Engineer: The binder covers a largely helical, acid-rich surface on the target, an Rrf2 family transcriptional regulator from Candidatus Nealsonbacteria.

Target sequence: MRISKKTQYGLRAMIHIAKNGKKSLKEIAKAENISVDFLEKILKDLQSNGLLVSKKGSSGGYSLARKPEKIYAGEIVETLEGIVPVECEGCQMARICSSKNIWDDVKDSLQETLYSKTLKDLIK

Starting binder: SNRADRKLERIERMFRRALEQGKSVRFFKAIGDNFKRLEGYFDELSPENQKRFKKLYKEYEREYKKFLKENA

Here is the predicted structure of the unmutated complex.
């Protein structure tokens, strides 16, 4: 079970912005060693889901849509990755699935962990 | 306590954290996901915790609806 590069880079970008304030796409890409083209797609996804805001111009860049203490890690991860570790919604076997119990336990534990930490908790 | 009872305790921790620390649509959805998963184990809850489940779920629904109205 592996979290995607998109999600790992998106979380790193959000932590970077939480630490340093408003930053341009290029500044974040350089600081985090992420390609500009890939990072642009990630930041636009985060923006369209209400986690970032952007401003054009010489003083522009990306900033957090809410204070770091009001943005949970789980919001970022679930925005970029979806439901982890498995998507059971729409499975025809979901009611009688013999493995459903363990995956329910894993999902519960992951969500509690991911929603126990805010960006403020992560910028140390 | 059994597994179902522990799942209810987890939901209550998450819900109280949302109320005390910060709300968002995604956090309320995550709490809702946990309620849906626990619902399949409702009969495994102790009788006391079956009552707590219903009370907590009502509180959750009120707070989520209130949040959506305030942030419409």
């Amino acid at each position: 079970m592996r979290i995607s590069k998109k999600t790992q880079y998106g979380l790193r970008a959000m932590i970077h912005i939480a630490k340093n304030g408003k930053k341009s796409l290029k500044e974040i890409a350089k600081a985090e060693n992420i390609s500009v083209d890939f990072l642009e797609k990630i930041l636009k996804d985060l923006q369209s889901n209400g986690l970032l805001v952007s401003k054009k111009g010489s003083s522009g860049g990306y900033s957090l849509a809410r204070k770091p203490e009001k943005i949970y890690a789980g919001e970022i991860v679930e925005t970029l990755e979806g439901i982890v570790p498995v998507e059971c919604e729409g499975c025809q076997m979901a009611r009688i699935c013999s493995s459903k119990n363990i995956w329910d336990d894993v999902k519960d534990s992951l969500q509690e962990t991911l929603y126990s930490k805010t960006l403020k908790d992560l910028i140390k | 306590s059994n597994r179902a009872d522990r799942k209810l305790e987890r939901i209550e921790r998450m819900f109280r954290r949302a109320l005390e620390q910060g709300k968002s649509v995604r956090f309320f959805k995550a709490i809702g996901d946990n309620f849906k998963r626990l619902e399949g184990y409702f009969d495994e809850l102790s009788p006391e915790n079956q009552k707590r489940f219903k009370k907590l779920y009502k509180e959750y629904e009120r707070e989520y609806k209130k949040f959506l109205k305030e942030n419409a």

How do they meet?

Analyst: Binder helix 1 lays basic side chains along target D105, D108 and E112. A loop passes target K70 and Y72, and helix 2 runs back over Y115, Q111 and D104. Every structure and binding change here comes from a model's prediction, with nothing measured.

Engineer: The first trial swaps binder A18→I and G22→A. What happens?

Analyst: The pair gives a predicted gain and becomes the incumbent, the best design so far. In the loop, A22 keeps glycine's backbone hydrogen bond to target Y72 and adds packing against K70 and Y72. I18, in helix 1, only grazes Y72, as alanine did. Binder Q21 loses its backbone bond to K70. The new methyl group plausibly helps, but neither swap is tested alone.

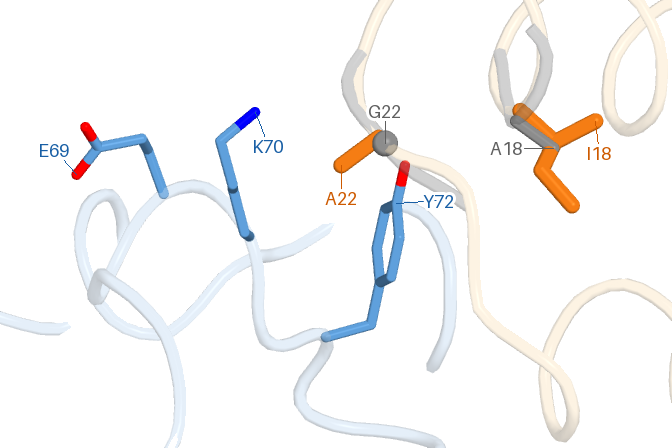
G22→A and A18→I near target E69, K70 and Y72, with old side chains gray, new ones orange and target residues blue. These views use one predicted model apiece and draw its polar contacts as dashes; some don't hold up in repeat predictions, and the text doesn't count them.

Engineer: What about R10→T with R37→N?

Analyst: The predicted loss is large, and the model cannot place the binder reliably. In the incumbent, R10 of helix 1 forms a salt bridge with target E112, and R37 of helix 2 forms one with D108. Short, neutral replacements probably lack the reach and charge this acidic stretch suits.

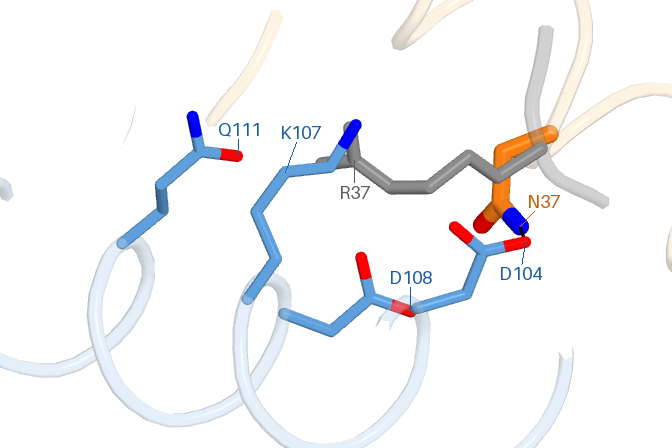
R37→N with target D104, K107, D108 and Q111.

Engineer: And Q21→R, in the loop?

Analyst: It is predicted to strengthen binding, and it is carried forward. Glutamine only brushes target Y72, whereas arginine hydrogen-bonds to the backbone of S116 and forms a salt bridge with D121. Its length and charge appear to recruit a further patch of the target.

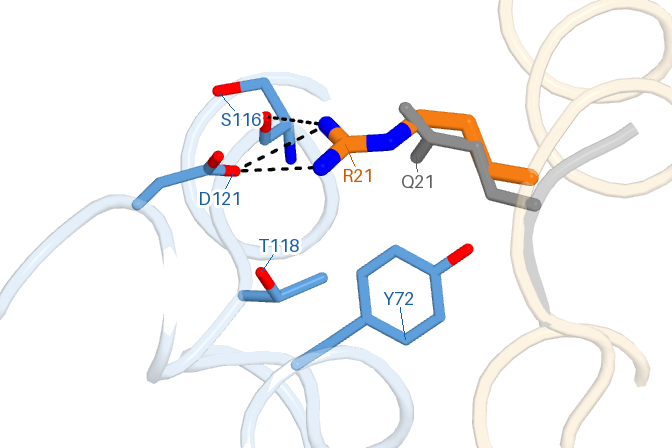
Q21→R among target Y72, S116, T118 and D121.

Engineer: How does its neighbor take A22→V?

Analyst: The calculation disfavors it, so alanine stays. Valine retains the packing on target K70 and Y72 and the backbone bond to Y72, so the contacts don't explain the loss. A branched side chain might suit the loop's shape less well.

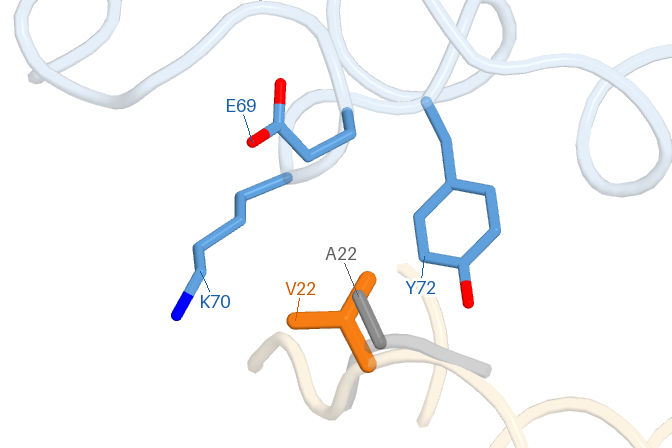
A22→V beside target E69, K70 and Y72.

Engineer: Suppose we combine R3→A and R26→D.

Analyst: That is predicted to be very damaging. Alanine gives up R3's packing on target N101 at the start of helix 1. In helix 2, R26 has a salt bridge with E75 and hydrogen bonds to T79 and the backbone of N49. Aspartate loses these and sets a negative charge beside E75. Repulsion is a likely contributor, though the swaps can't be separated.

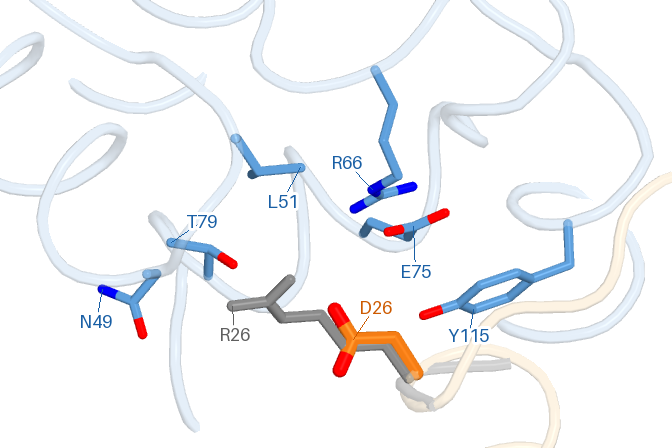
R26→D with target N49, R66, E75, T79 and Y115.

Engineer: What comes of R21→Q with D33→E?

Analyst: A predicted loss, leaving the incumbent in place. Restoring glutamine removes the links to target S116 and D121. In helix 2, E33 behaves like aspartate, bonding to Q111 while lying near the like-charged E78. Undoing the earlier gain at 21 may be explanation enough.

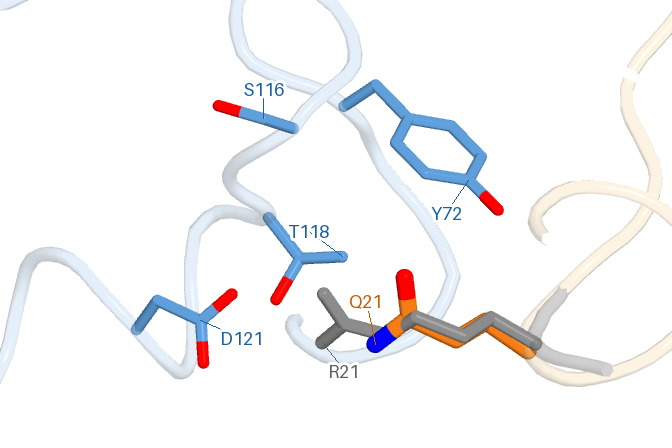
R21→Q near target Y72, S116, T118 and D121.

Engineer: How does R10→T fare alongside K36→N?

Analyst: Binding is predicted to weaken sharply, and the binder adopts a different pose. T10 rests against target Q111 and Y115, without arginine's contacts to D108, S109 and E112. Position 36, in helix 2, has no lasting target contact before or after, so suspicion falls mainly on losing R10.

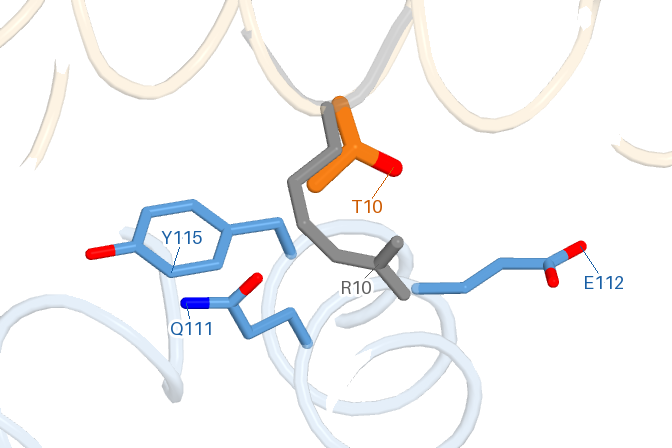
R10→T with target Q111, E112 and Y115, the old binder laid onto the new pose.

Engineer: Take K7→E together with R26→E.

Analyst: The calculation strongly disfavors them and finds no dependable binding arrangement. The incumbent's K7, in helix 1, forms salt bridges with target D105 and D108, while R26 pairs with E75. Both reversals would point acid at acid, a likely cause.

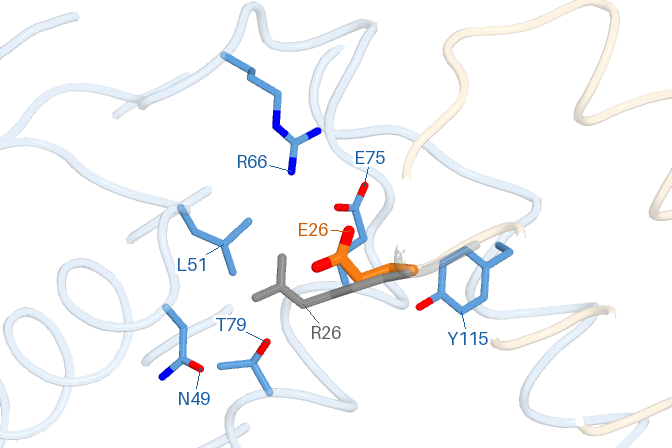
R26→E near target R66, E75, T79 and Y115, the variant laid onto the earlier design's pose.

Engineer: What does R37→Y do by itself?

Analyst: It produces a large predicted loss. Arginine lies against target D104 and K107, pairs with D108 and hydrogen-bonds to Q111. Tyrosine still packs on D104 and bonds to it and K100, but abandons the rest. Binder K7 also loses its bridge to D105. Bulk and hydrogen bonding seem poor substitutes here for a long, flexible cation.

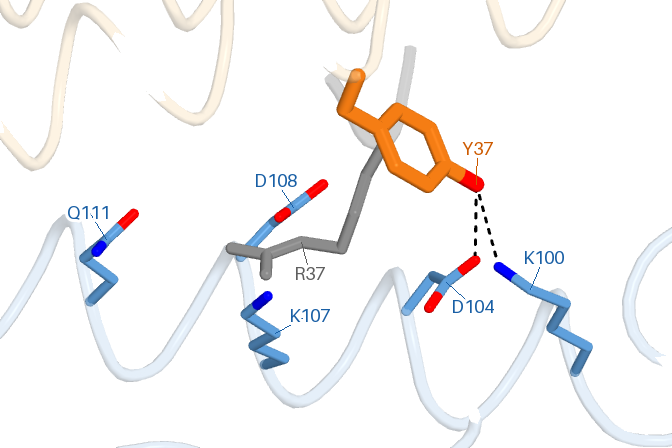
R37→Y among target K100, D104, K107, D108 and Q111.

Engineer: And R21→Q paired with A30→E?

Analyst: They are predicted to be severely damaging, with no trustworthy pose. The incumbent's R21 reaches target D121, and its A30, in helix 2, sits against Y115. Earlier designs dock with Q21, so I suspect glutamate, which would push a larger, charged group against that ring.

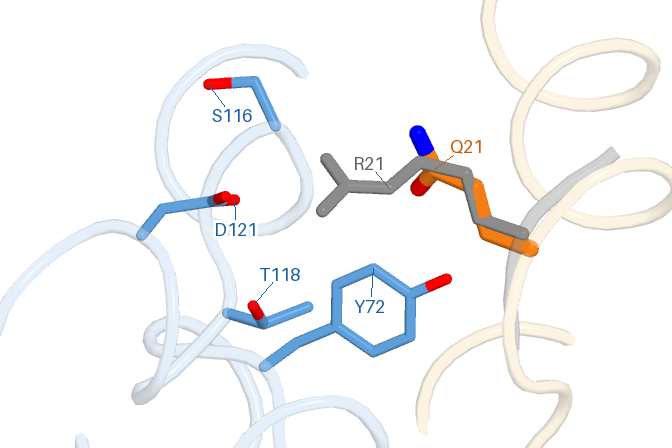
R21→Q near target Y72, S116, T118 and D121, the variant laid onto the earlier design's pose.

Engineer: Where do R10→S and A30→N leave us?

Analyst: With a steep predicted loss and the same incumbent. Serine hydrogen-bonds to target E112 but lacks arginine's salt bridge and packing. N30 touches Q111 as well as Y115, while binder M14 and D33 lose their contacts with Q111. Asparagine may crowd that spot, though the loss of R10 confounds this.

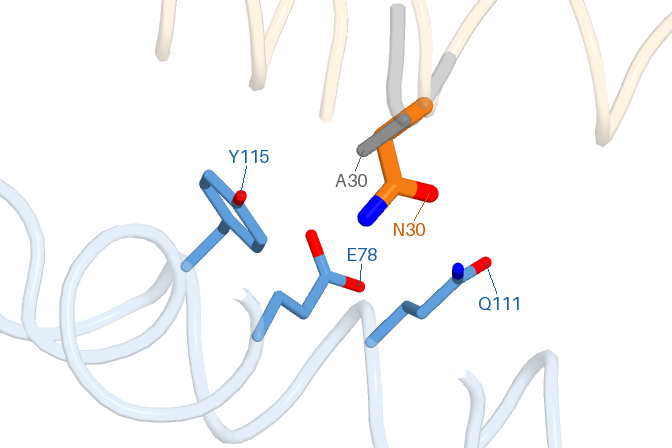
A30→N beside target E78, Q111 and Y115.

Engineer: What about Y41→P, farther along helix 2?

Analyst: The swap is predicted to weaken binding. Tyrosine packs against target N101 and hydrogen-bonds to its backbone and to D104, while proline makes no sustained contact. Proline also lacks the backbone NH a helix relies on, so distortion may add to the cost.

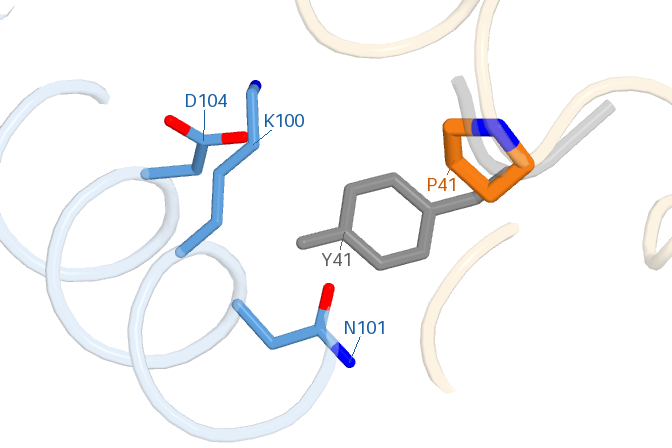
Y41→P near target K100, N101 and D104.

Engineer: How do K7→Q and R26→S compare with the incumbent?

Analyst: They are disfavored by the calculation. Q7 retains a hydrogen bond to target D105 in place of lysine's salt bridges to D105 and D108. S26 loses arginine's bridge to E75, but packs against and bonds to E75 and Y115. The setback is milder than with glutamate at both positions, consistent with neutral groups avoiding repulsion.

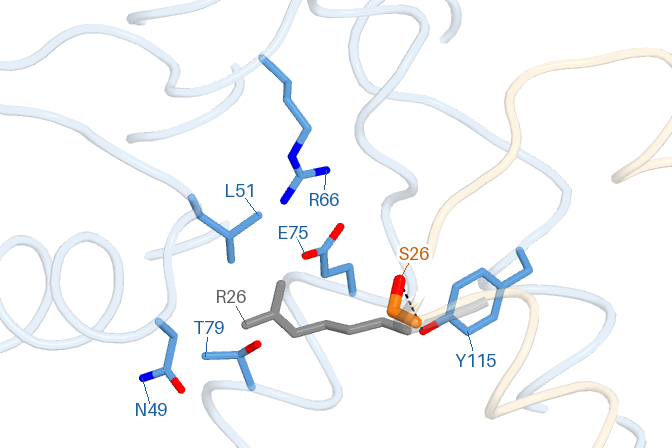
R26→S with target N49, R66, E75, T79 and Y115.

Engineer: And if R37→S comes with Y41→E?

Analyst: The predicted loss is heavy. Serine holds just a hydrogen bond to target D108, where arginine spans D104 to Q111. Glutamate drops tyrosine's bonds to N101 and D104 and brings negative charge near D105. Both changes plausibly loosen this part of helix 2.

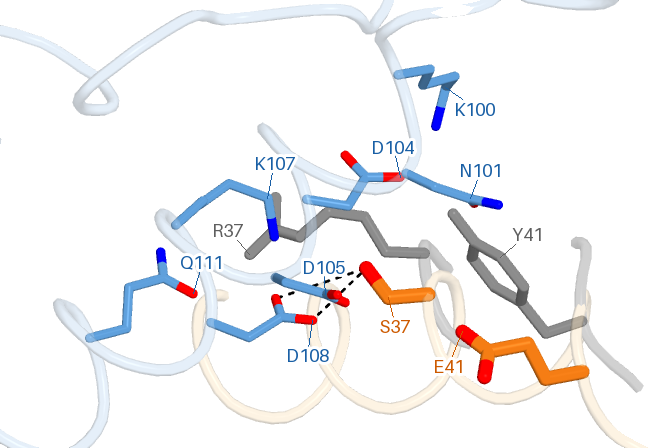
R37→S and Y41→E with target N101, D104, D105, K107, D108 and Q111.

Engineer: What is the outcome for A22→E with R26→L?

Analyst: Weaker predicted binding, so neither is kept. E22 retains the backbone bond to target Y72 and still touches K70, but no longer packs on Y72. Leucine rests on E75 without arginine's polar contacts. Either swap could be responsible.

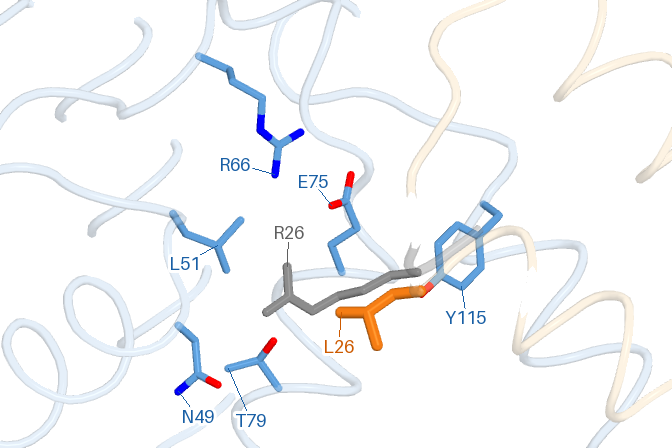
R26→L near target N49, R66, E75, T79 and Y115.

Engineer: Consider R10→N with K36→F.

Analyst: This pair brings a predicted loss. Asparagine scarcely reaches target E112, and F36, like lysine, has no steady partner on the target. Binder R17 picks up a salt bridge to E112, which might explain why the drop is smaller than in the other trials replacing R10.

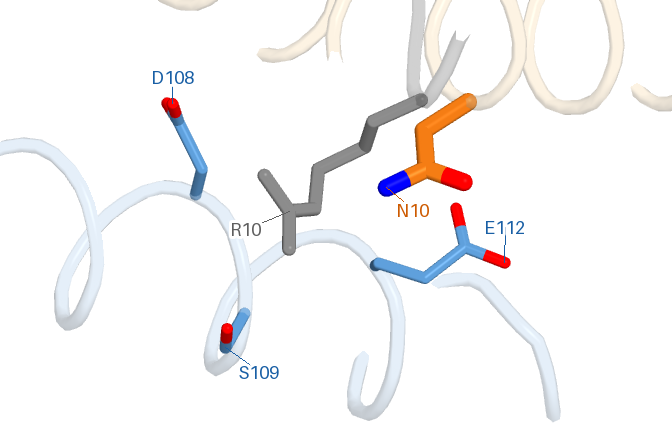
R10→N beside target D108, S109 and E112.

Engineer: How about R26→M with N34→Q?

Analyst: The combination is predicted to be advantageous and becomes the incumbent. Methionine gives up arginine's salt bridge and side-chain hydrogen bonds, but still packs on target E75, and its backbone bonds to Y115. It also removes a positive charge from near target R66. In helix 2, Q34 keeps asparagine's packing on D108 and bond to Q111, and its extra length adds a bond to D108's backbone. Either swap, or both, could supply the gain.

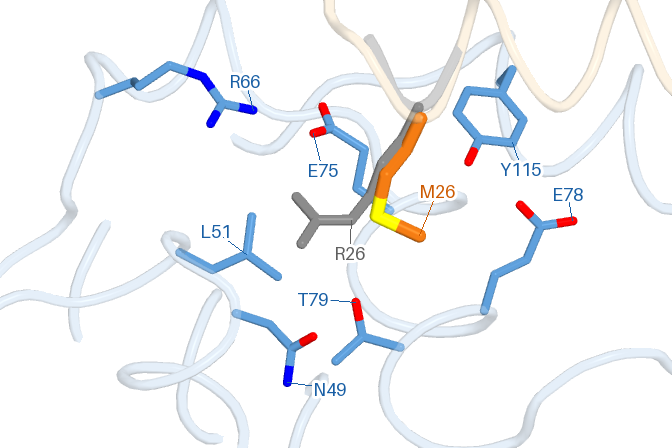
R26→M among target N49, R66, E75, E78, T79 and Y115.

Engineer: What happens with F27→W and R37→N?

Analyst: They are predicted to weaken binding greatly, and no convincing pose emerges. The incumbent's F27, in helix 2, packs against target Y72 and Y115, where tryptophan might be too bulky. But every trial replacing R37 fares poorly, so losing its contacts with D104, K107, D108 and Q111 could suffice.

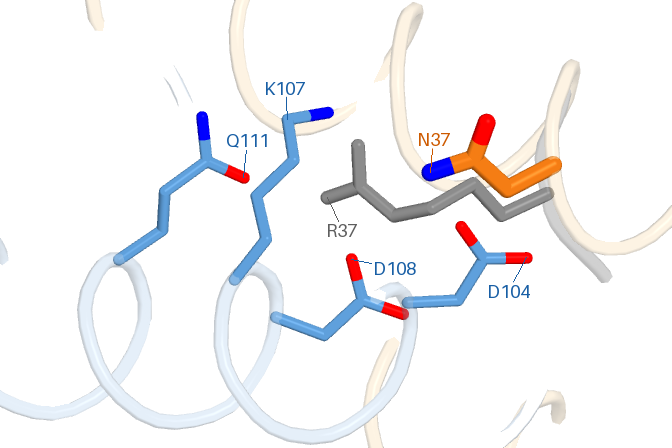
R37→N with target D104, K107, D108 and Q111.

Engineer: Which design comes out best overall?

Analyst: The one carrying A18→I, Q21→R, G22→A, R26→M and N34→Q. It is predicted to bind far better than the start, and the model is confident in its interface.

Final binder: SNRADRKLERIERMFRRILERAKSVMFFKAIGDQFKRLEGYFDELSPENQKRFKKLYKEYEREYKKFLKENA

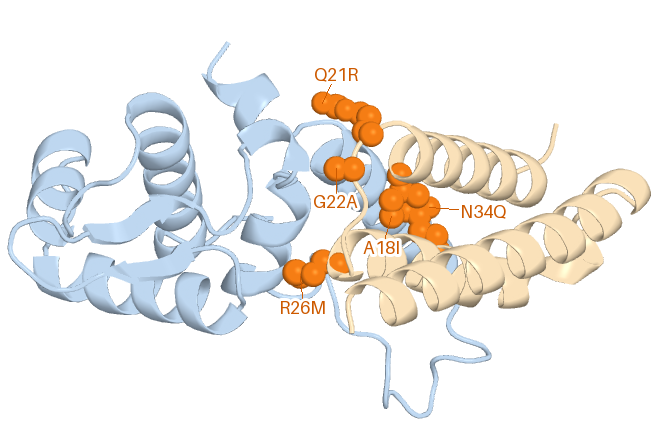
The final complex, with the target pale blue, the binder pale orange and side chains that differ from the start as orange spheres.

Engineer: So what does this target want from a binder?

Analyst: The predictions favor long, positive side chains facing its acids: binder K7 at target D105 and D108, R10 at E112, R21 at D121 and R37 at D108. The evidence is most direct for R21 and R37, each changed alone.

Around target Y72 and Y115, they favor close nonpolar packing, with alanine at binder 22 and 30 and phenylalanine at 27, though only 22 is tested alone. Methionine at 26 and glutamine at 34 are favored as a pair, so a salt bridge to target E75 appears dispensable. Binder Y41 supplies a ring and a hydrogen-bond donor at target N101 and D104.

The calculations argue against shortening binder R10 or R37, putting tyrosine at 37 or proline at 41, enlarging the alanines at 22 and 30, and placing acids at 7, 26 or 41, where the target is already negative.